Target, a bacterial type II toxin-antitoxin system toxin of the PemK/MazF family: MAEIRQGELYWCDLGEDDMRPVVVLQNDVVNASRLQTVIVAALTTKLGRSRAPGNVLLDLSEGDLPKQSVVNVSQIFTVHRDQLQTHIGQLSLIRVQQLLDGLWVLLEPRSLP

Starting design, a 63-residue minibinder: MEMSERGVRIQVLLFANMMGLLEPGAPEELFEDFKRMVRENFDEELAERFIRVAEEYLEAMRR

This is the structural model for those sequences.
């Protein structure tokens, strides 16, 4: 199996005939560890979803995706490495940073010092 | 390669959200589960960094 890295895009088997593009959110130190699970966000072609806080509208053909997509940070999954099927492509470092910034705002505890 | 402090904080946020650790009413034993998970899967130094940040997040929620 090729090494799984943050920002990579895969077709992911989510069960019950639900095969969707996902992006790896998990840090590469964690991806290189013994941990057998990977935290991912699903992508959607419903481009109106780009208006939700934290979501990222990708450019046409970005990441070698077959259709223009939005990374949907409200659909985060923990999946087993074996559920990551066909590799699609990769987001740039700038895009990964944009996603992580959005995740931080969406998920951070209210009262951080 | 060593994780940056930002990387550690975001990764803990992801783990904690997926486990429900930071939700109101979360069972007290979820933090013990988190500690066991990171100690089993990562070296001691990194696991303790993850635990320290998770404690920060839990303390912030109580305010």
């Amino acid at each position: 199996m090729a090494e799984i890295r943050q920002g990579e895009l895969y077709w992911c088997d989510l069960g019950e005939d639900d095969m969707r593009p996902v992006v790896v959110l998990q840090n590469d130190v964690v991806n290189a560890s013994r941990l057998q699970t990977v935290i991912v966000a699903a992508l959607t072609t419903k481009l109106g979803r780009s208006r939700a806080p934290g979501n990222v509208l990708l450019d046409l053909s970005e990441g070698d995706l077959p259709k223009q997509s939005v990374v949907n940070v409200s659909q985060i999954f923990t999946v087993h490495r074996d559920q990551l099927q066909t590799h699609i492509g990769q987001l740039s470092l700038i895009r990964v940073q944009q996603l992580l910034d959005g995740l931080w705002v969406l998920l951070e505890p209210r009262s951080l010092p | 390669m060593e994780m940056s402090e930002r990387g550690v904080r975001i990764q803990v946020l992801l783990f904690a959200n997926m486990m429900g650790l930071l939700e109101p009413g979360a069972p007290e034993e979820l933090f013990e589960d988190f500690k066991r998970m990171v100690r089993e899967n990562f070296d001691e130094e990194l696991a303790e960094r993850f635990i320290r940040v998770a404690e920060e997040y839990l303390e912030a929620m109580r305010r």

The site on the target combines a largely hydrophobic patch (L25, V30, L35, I39, I76, F77) with a helix carrying L100, D101, W104 and L107, and a tail running from E108 to L112. Binder helix 1 lies across patch and helix, the end of binder helix 2 meets the target's S33–L35 loop, and binder helix 3 reaches the tail.

All structures and outcomes here are predicted by a model, not measured in experiments. Each mutant is compared with the template, the best design so far, which is initially the starting design. Substitutions are always in the binder.

## Mutant 1: M1I/M18Y

M1 only grazes the target's V29, while M18, on helix 1, rests against the target's I39, I76 and F77. The pair is predicted to be harmful. I1 remains peripheral, and Y18 trades methionine's partners for the target's T78. A rigid ring may fit this spot less well than a flexible chain.

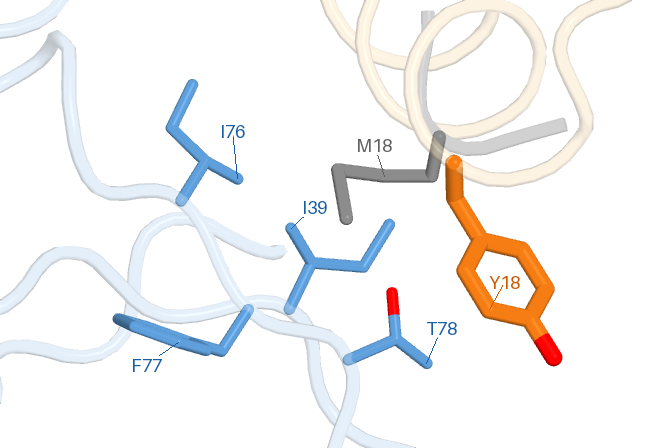
M18Y near target I39, I76, F77 and T78, with the old side chain gray, the new one orange and target residues blue. Each close-up shows one of several predicted models, with close polar atoms joined by dashes; the description keeps to bonds found in a majority of the models.

## Mutant 2: Q11Y/M61E

Q11 touches the target's Q26 and V30 and hydrogen-bonds to its N27 backbone. M61 brushes the target's P109 and R110. This is a far poorer predicted binder, with no reliable placement on the target. Tyrosine probably cannot reproduce glutamine's hydrogen bond, though the new charge at 61 could also matter.

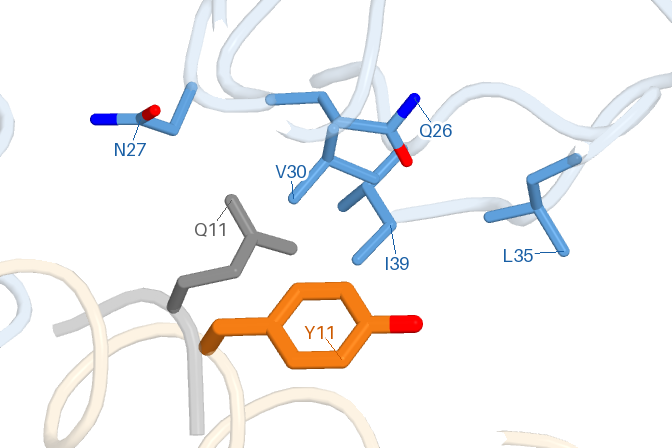
Q11Y beside target Q26, N27 and V30.

## Mutant 3: L14I/R63W

L14 nestles against the target's L25 and I39, and the terminal R63 just reaches the target's R110. The substitutions are predicted to be very damaging, leaving the binding mode uncertain. Isoleucine branches closer to the backbone than leucine and may fit badly, but the tryptophan's effect cannot be separated out.

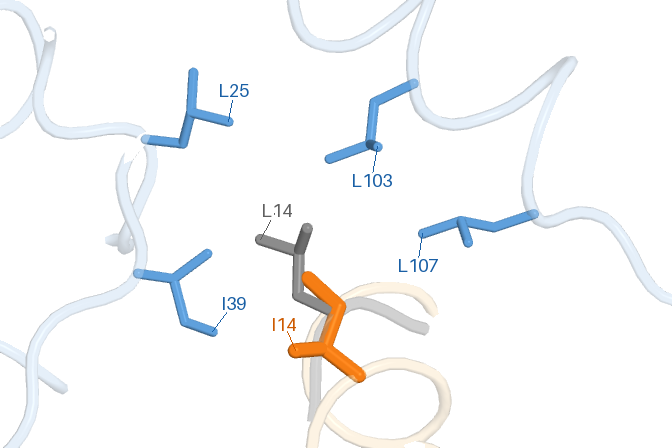
L14I among target L25, I39, L103 and L107.

## Mutant 4: N41K/Y57F

N41, on helix 2, touches the target's L35. Y57, on helix 3, lies against the target's W104, P109 and L112. Together the changes are predicted to be very harmful, and no dependable complex emerges. Lysine brings positive charge near the target's R34, a plausible liability, while phenylalanine removes only a hydroxyl.

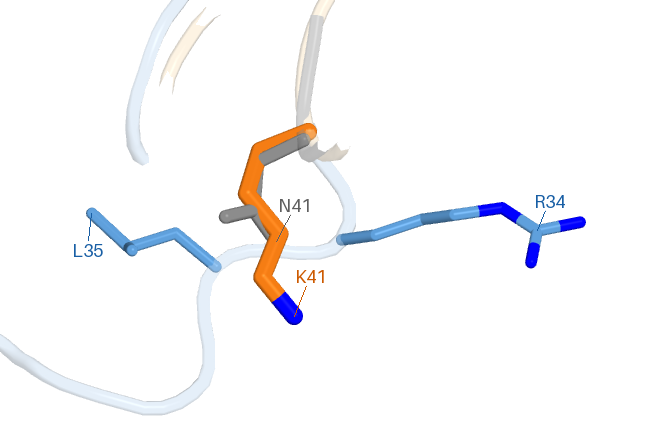
N41K next to target R34 and L35.

## Mutant 5: Q11L/A60E

Q11 supplies the hydrogen bond to the target's N27 backbone, and A60 touches the target's L112. The result is a much poorer predicted binder whose position is unresolved. Leucine has no polar group for that bond, and glutamate puts charge beside a hydrophobic residue. Either could be responsible.

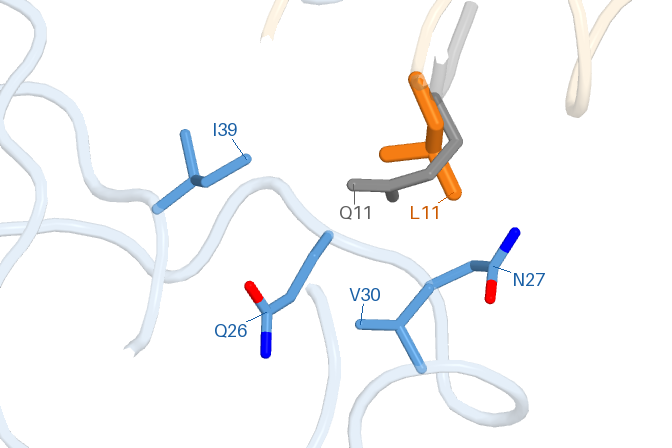
Q11L beside target Q26, N27 and V30.

## Mutant 6: M3R/E40M

M3 leans on the target's N27 and V29, while E40 hydrogen-bonds through its backbone to the target's R34. This combination is predicted to be severely damaging, with no trustworthy arrangement of the two chains. Arginine may cover V29 poorly, and removing an acid near R34 may weaken electrostatic attraction.

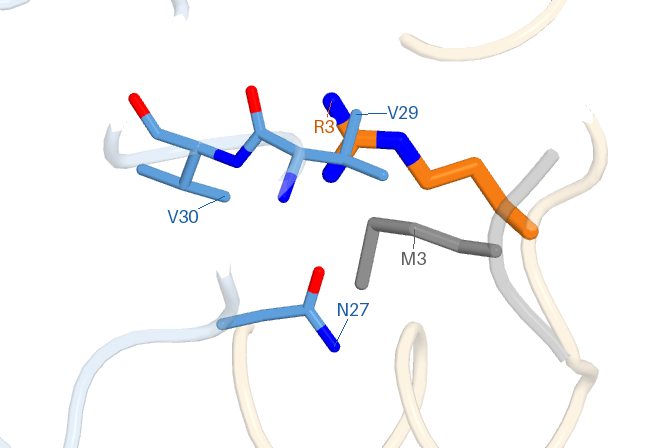
M3R near target N27, V29 and V30, with the mutant laid onto the template's pose.

## Mutant 7: F42K/Y57A

F42 covers the target's V30, S33 and L35, and Y57 spans the target's W104, P109 and L112. Replacing both is predicted to be very harmful. The model cannot place the binder with any certainty, presumably because aromatic packing is stripped from both flanks of the interface.

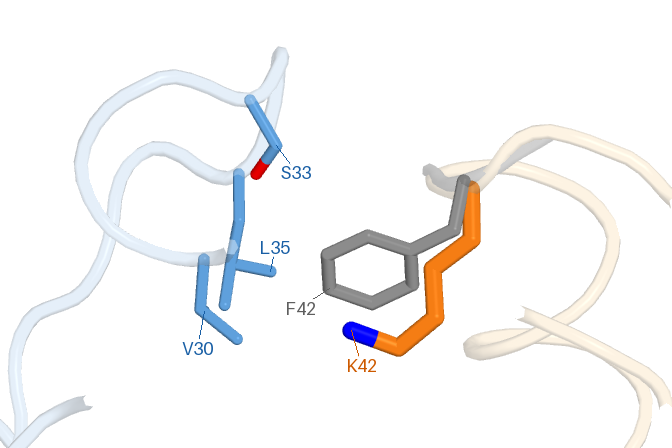
F42K near target V30, S33 and L35, superimposed on the template's pose.

## Mutant 8: L14V/R63W

L14 contacts the target's L25 and I39, whereas R63 only skims the target's R110. This mutant is a far poorer predicted binder, again without a credible binding mode. Valine may be too short to fill leucine's place. Since mutant 3 also carries R63W, the tryptophan remains an alternative explanation for both.

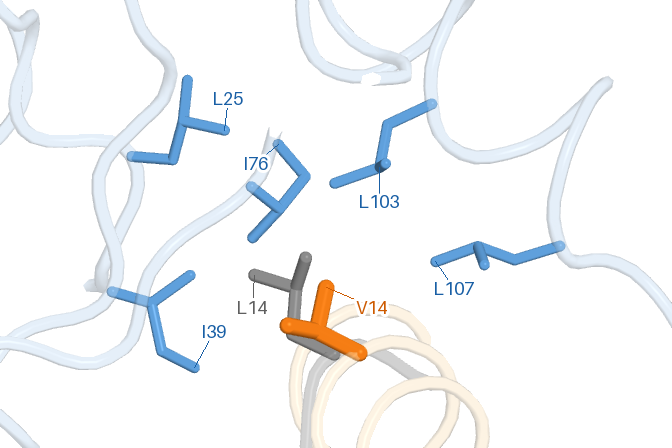
L14V among target L25, I39, I76, L103 and L107.

## Mutant 9: N41F/M61W

N41 touches the target's L35, and M61 sits loosely by the target's P109 and R110. The pair is predicted to be highly damaging. F41 reaches the target's R34 as well as L35, and W61 settles on R110, but the binder's M18 slips off the target's I76 and F77 toward T78. Added bulk at the edges may disturb the seating of helix 1.

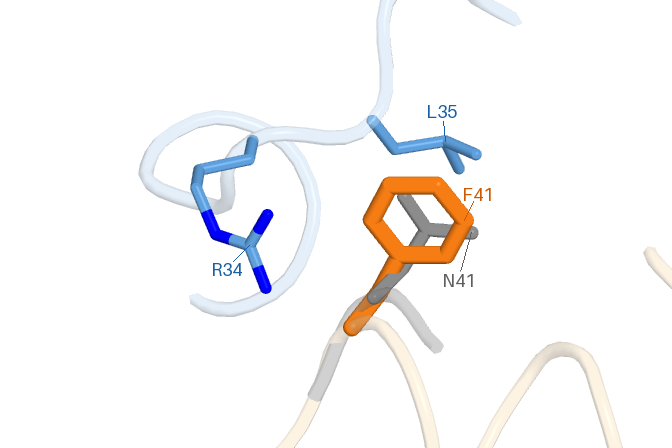
N41F next to target R34 and L35.

## Mutant 10: F42I/F50L

F42 lies over the target's V30, S33 and L35, with F50 making only glancing contact with V30. These substitutions are predicted to be harmful. I42 keeps just V30, and L50 has no consistent target partner. The binder's M37 and N41 gain contacts with the target's R34–L35 stretch, apparently too little to make up for the lost rings.

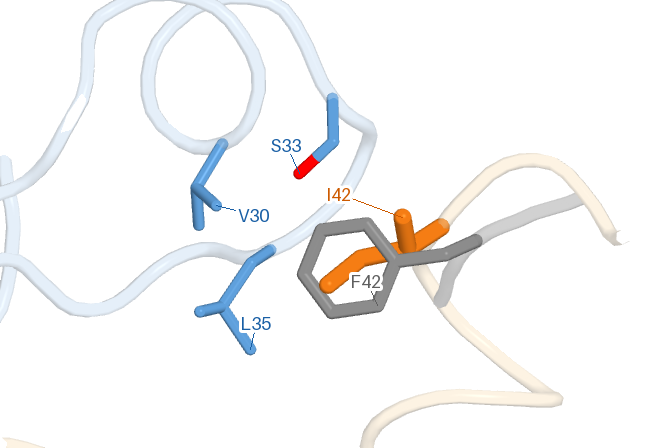
F42I beside target V30, S33 and L35.

## Mutant 11: L46A/A60P

Both positions are on helix 3, where L46 grazes the target's V29 and A60 meets the target's L112. The outcome is a much poorer predicted binder. Neither new residue holds a lasting target contact. Proline may distort the end of the helix, and alanine at 46 may loosen the binder's own packing.

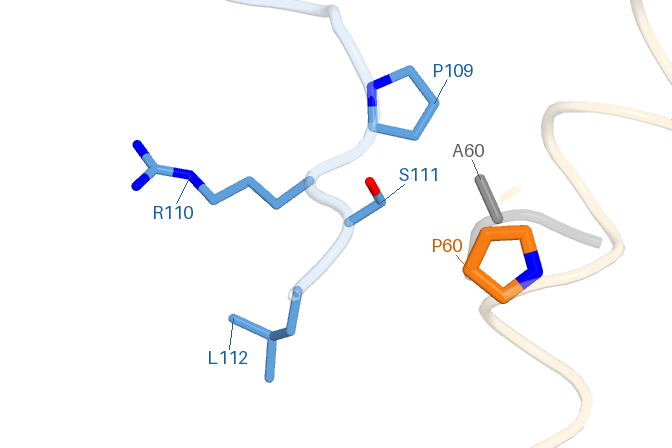
A60P near target P109, R110, S111 and L112.

## Mutant 12: L14M/E40A

L14 sits against the target's L25 and I39, and E40's backbone bonds to the target's R34. The changes are predicted to be very damaging. A40 keeps the backbone bond, although the negative charge is gone. M14 retains I39 but loses L25, suggesting that hydrophobicity alone does not replace leucine's shape.

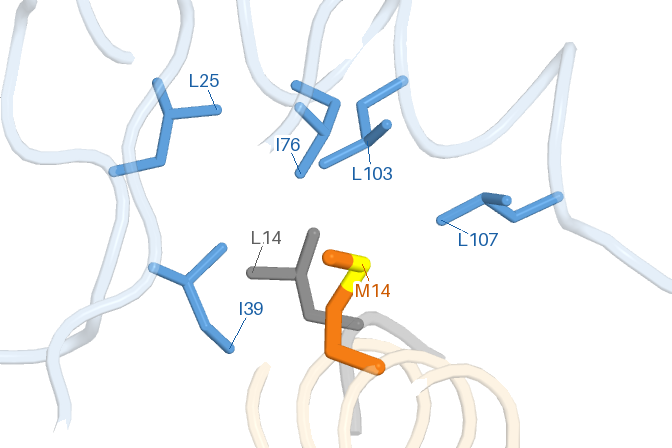
L14M among target L25, I39, I76, L103 and L107.

## Mutant 13: R9M/L13I

R9 lies along the target's W104, and L13 touches the target's W104, L107 and E108. This pair is predicted to be strongly harmful. M9 still meets W104, but I13 keeps only L107. The binder's Q11 also loses its hydrogen bond and its L14 leaves the target's L25, so the substitutions may shift helix 1 as a whole.

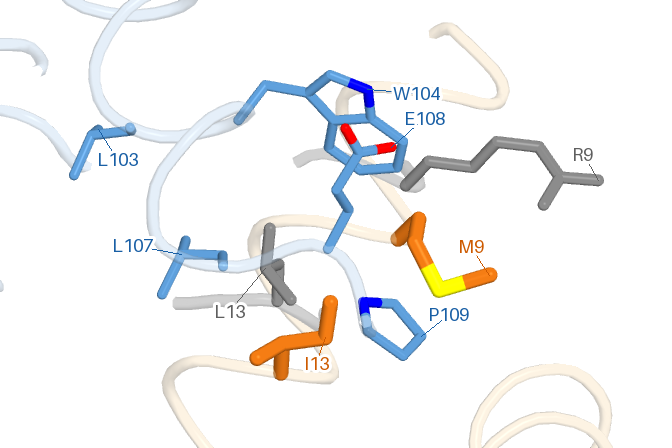
L13I and R9M near target W104, L107 and E108.

## Mutant 14: M1Q/Y57F

M1 has only a light touch on the target's V29, while Y57 contacts the target's W104, P109 and L112. This mutant is a better predicted binder and becomes the template. Q1 stays peripheral, and F57 keeps W104 and P109 but lets go of L112. The contacts do not explain the gain. Since Y57F is acceptable here, N41K looks the likelier problem in mutant 4.

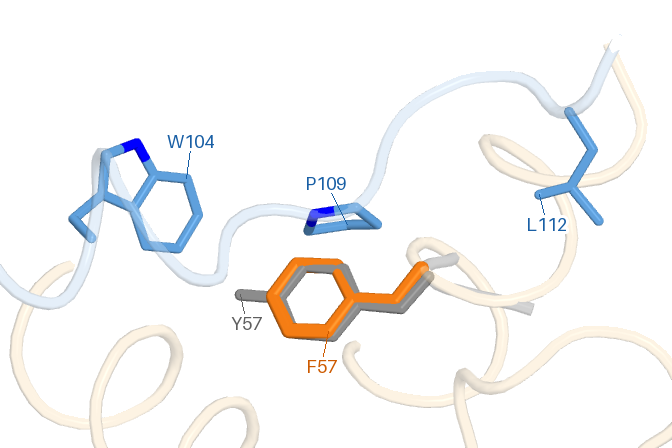
Y57F beside target W104, P109 and L112.

## Mutant 15: N17R/F57Y

N17 touches the target's L107, and F57 rests on the target's W104 and P109. The pair is predicted to be harmless but no improvement, so the template stays. R17 still reaches L107, while Y57 regains L112 and gives up W104. Either ring seems workable at 57, which cautions against crediting the preceding gain to phenylalanine alone.

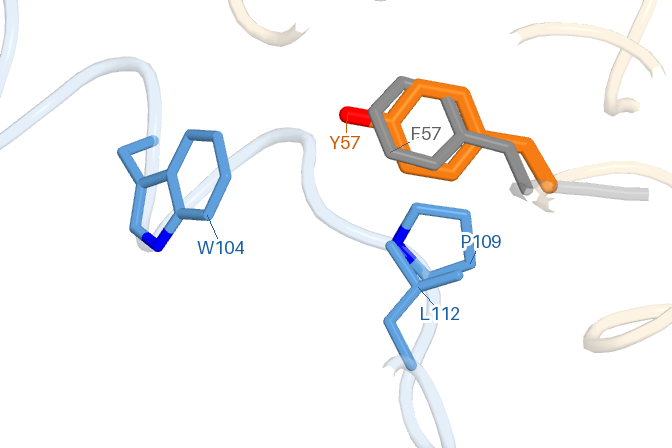
F57Y beside target W104, P109 and L112.

## Mutant 16: L14M/F50V

L14 engages the target's L25 and I39, and F50 is at the fringe of the target's V30. The substitutions are predicted to be severely damaging, and the binder finds no convincing position. Shrinking F50 may weaken the fold, but L14M has now fared badly alongside different substitutions, strengthening the case for leucine.

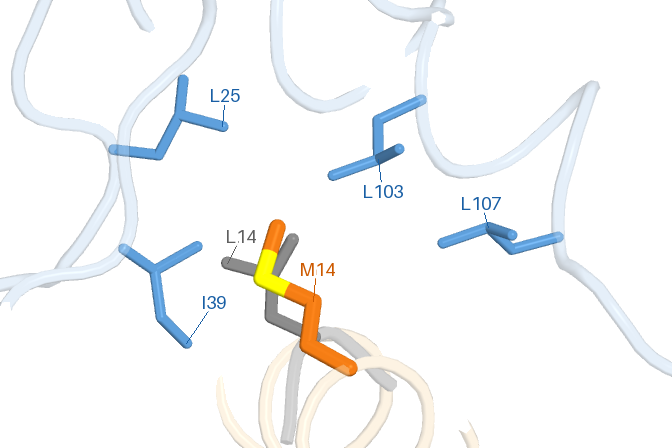
L14M among target L25, I39, L103 and L107.

## Mutant 17: I10M/M18Q

I10 contacts the target's L100, and M18 the target's I39, I76 and F77. This combination is predicted to be advantageous and becomes the template, carrying M1Q/Y57F with it. M10 reaches W104 as well as L100. Q18 gives up I76 and F77 but keeps I39 and hydrogen-bonds to the target's T78. Unlike the tyrosine in mutant 1, glutamine seems able to combine packing with a polar bond, though the gain could come from either position.

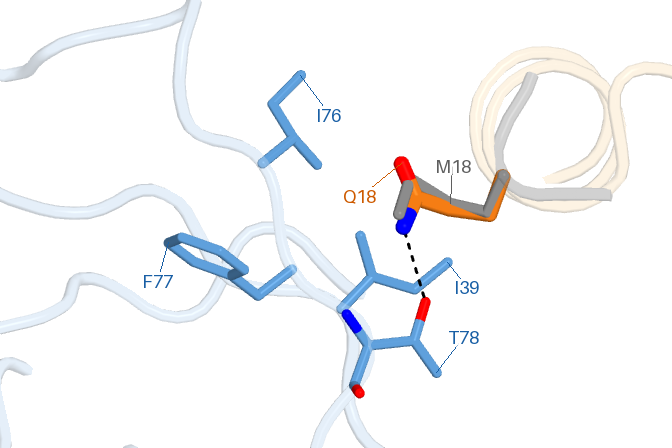
M18Q near target I39, I76, F77 and T78.

## Mutant 18: F42S/M61D

F42 covers the target's V30, S33 and L35. In the current template, M61 lies against the target's P109 and L112 and shares a backbone hydrogen bond with L112. The mutant is a far poorer predicted binder, with no well-defined complex. Small polar side chains probably leave both nonpolar surfaces uncovered.

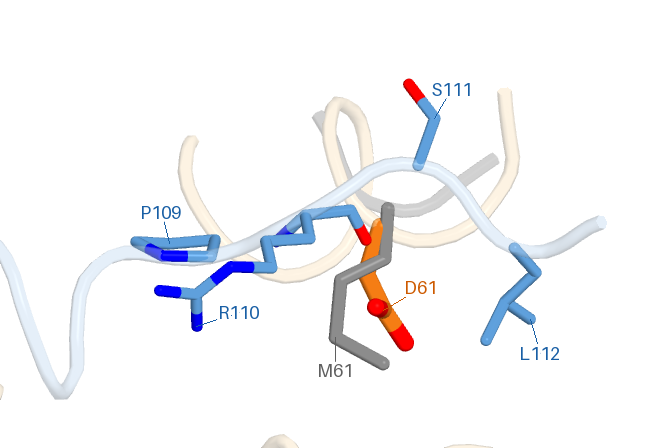
M61D near target P109, R110, S111 and L112, overlaid on the template's pose.

## Mutant 19: F15M/N17H

F15 contacts the target's L35 and I39, and N17 the target's L107. The pair is predicted to be tolerated, performing about as well as the template, which is kept. H17 maintains the L107 contact, while M15 only brushes I39. The binder's Q18 picks up the target's I76, which may offset the lost packing.

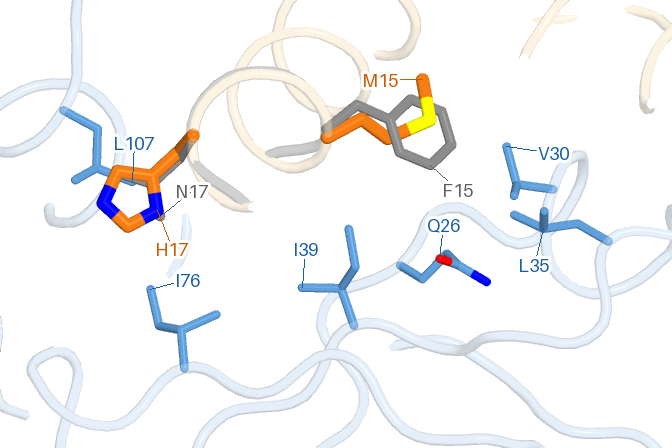
F15M and N17H near target L35, I39 and L107.

## What this target wants from a binder

The best design is mutant 17, which carries M1Q/I10M/M18Q/Y57F and is a better predicted binder than the start, with a confidently modelled interface.

Final sequence: QEMSERGVRMQVLLFANQMGLLEPGAPEELFEDFKRMVRENFDEELAERFIRVAEEFLEAMRR

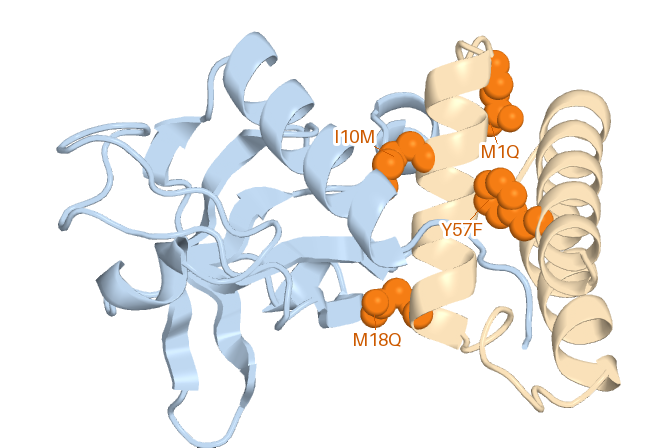
The final complex, with the target pale blue, the binder pale orange and side chains that differ from the start as orange spheres.

Because the substitutions come in pairs, preferences at single positions are inferences. The predictions favor a closely fitted helix 1, with leucine at 13 against the target's W104 and L107, leucine at 14 against its L25 and I39, and glutamine at 11 bonding to its N27 backbone. Methionine at 10, bridging the target's L100 and W104, and glutamine at 18, bonding to its T78, are favored together. The binder's R6 forms a salt bridge with the target's D101 in both the starting and final designs, but is never varied.

On the flanks, the predictions favor phenylalanine at 42 over the target's V30 and L35, an aromatic ring at 57 near its W104 and P109, and methionine at 61 along its tail. There appears to be more freedom at 17, which accepts arginine or histidine, and at 15, which accepts methionine.

The predictions argue against swapping L13 or L14 for merely similar hydrophobic residues, losing the amide at 11, or replacing the ring at 42. They also disfavor lysine or phenylalanine at 41, acids at 60 or 61, and proline at 60. Extra bulk at the edges is best treated with caution, since it can add local contacts while the predicted interface as a whole gets worse.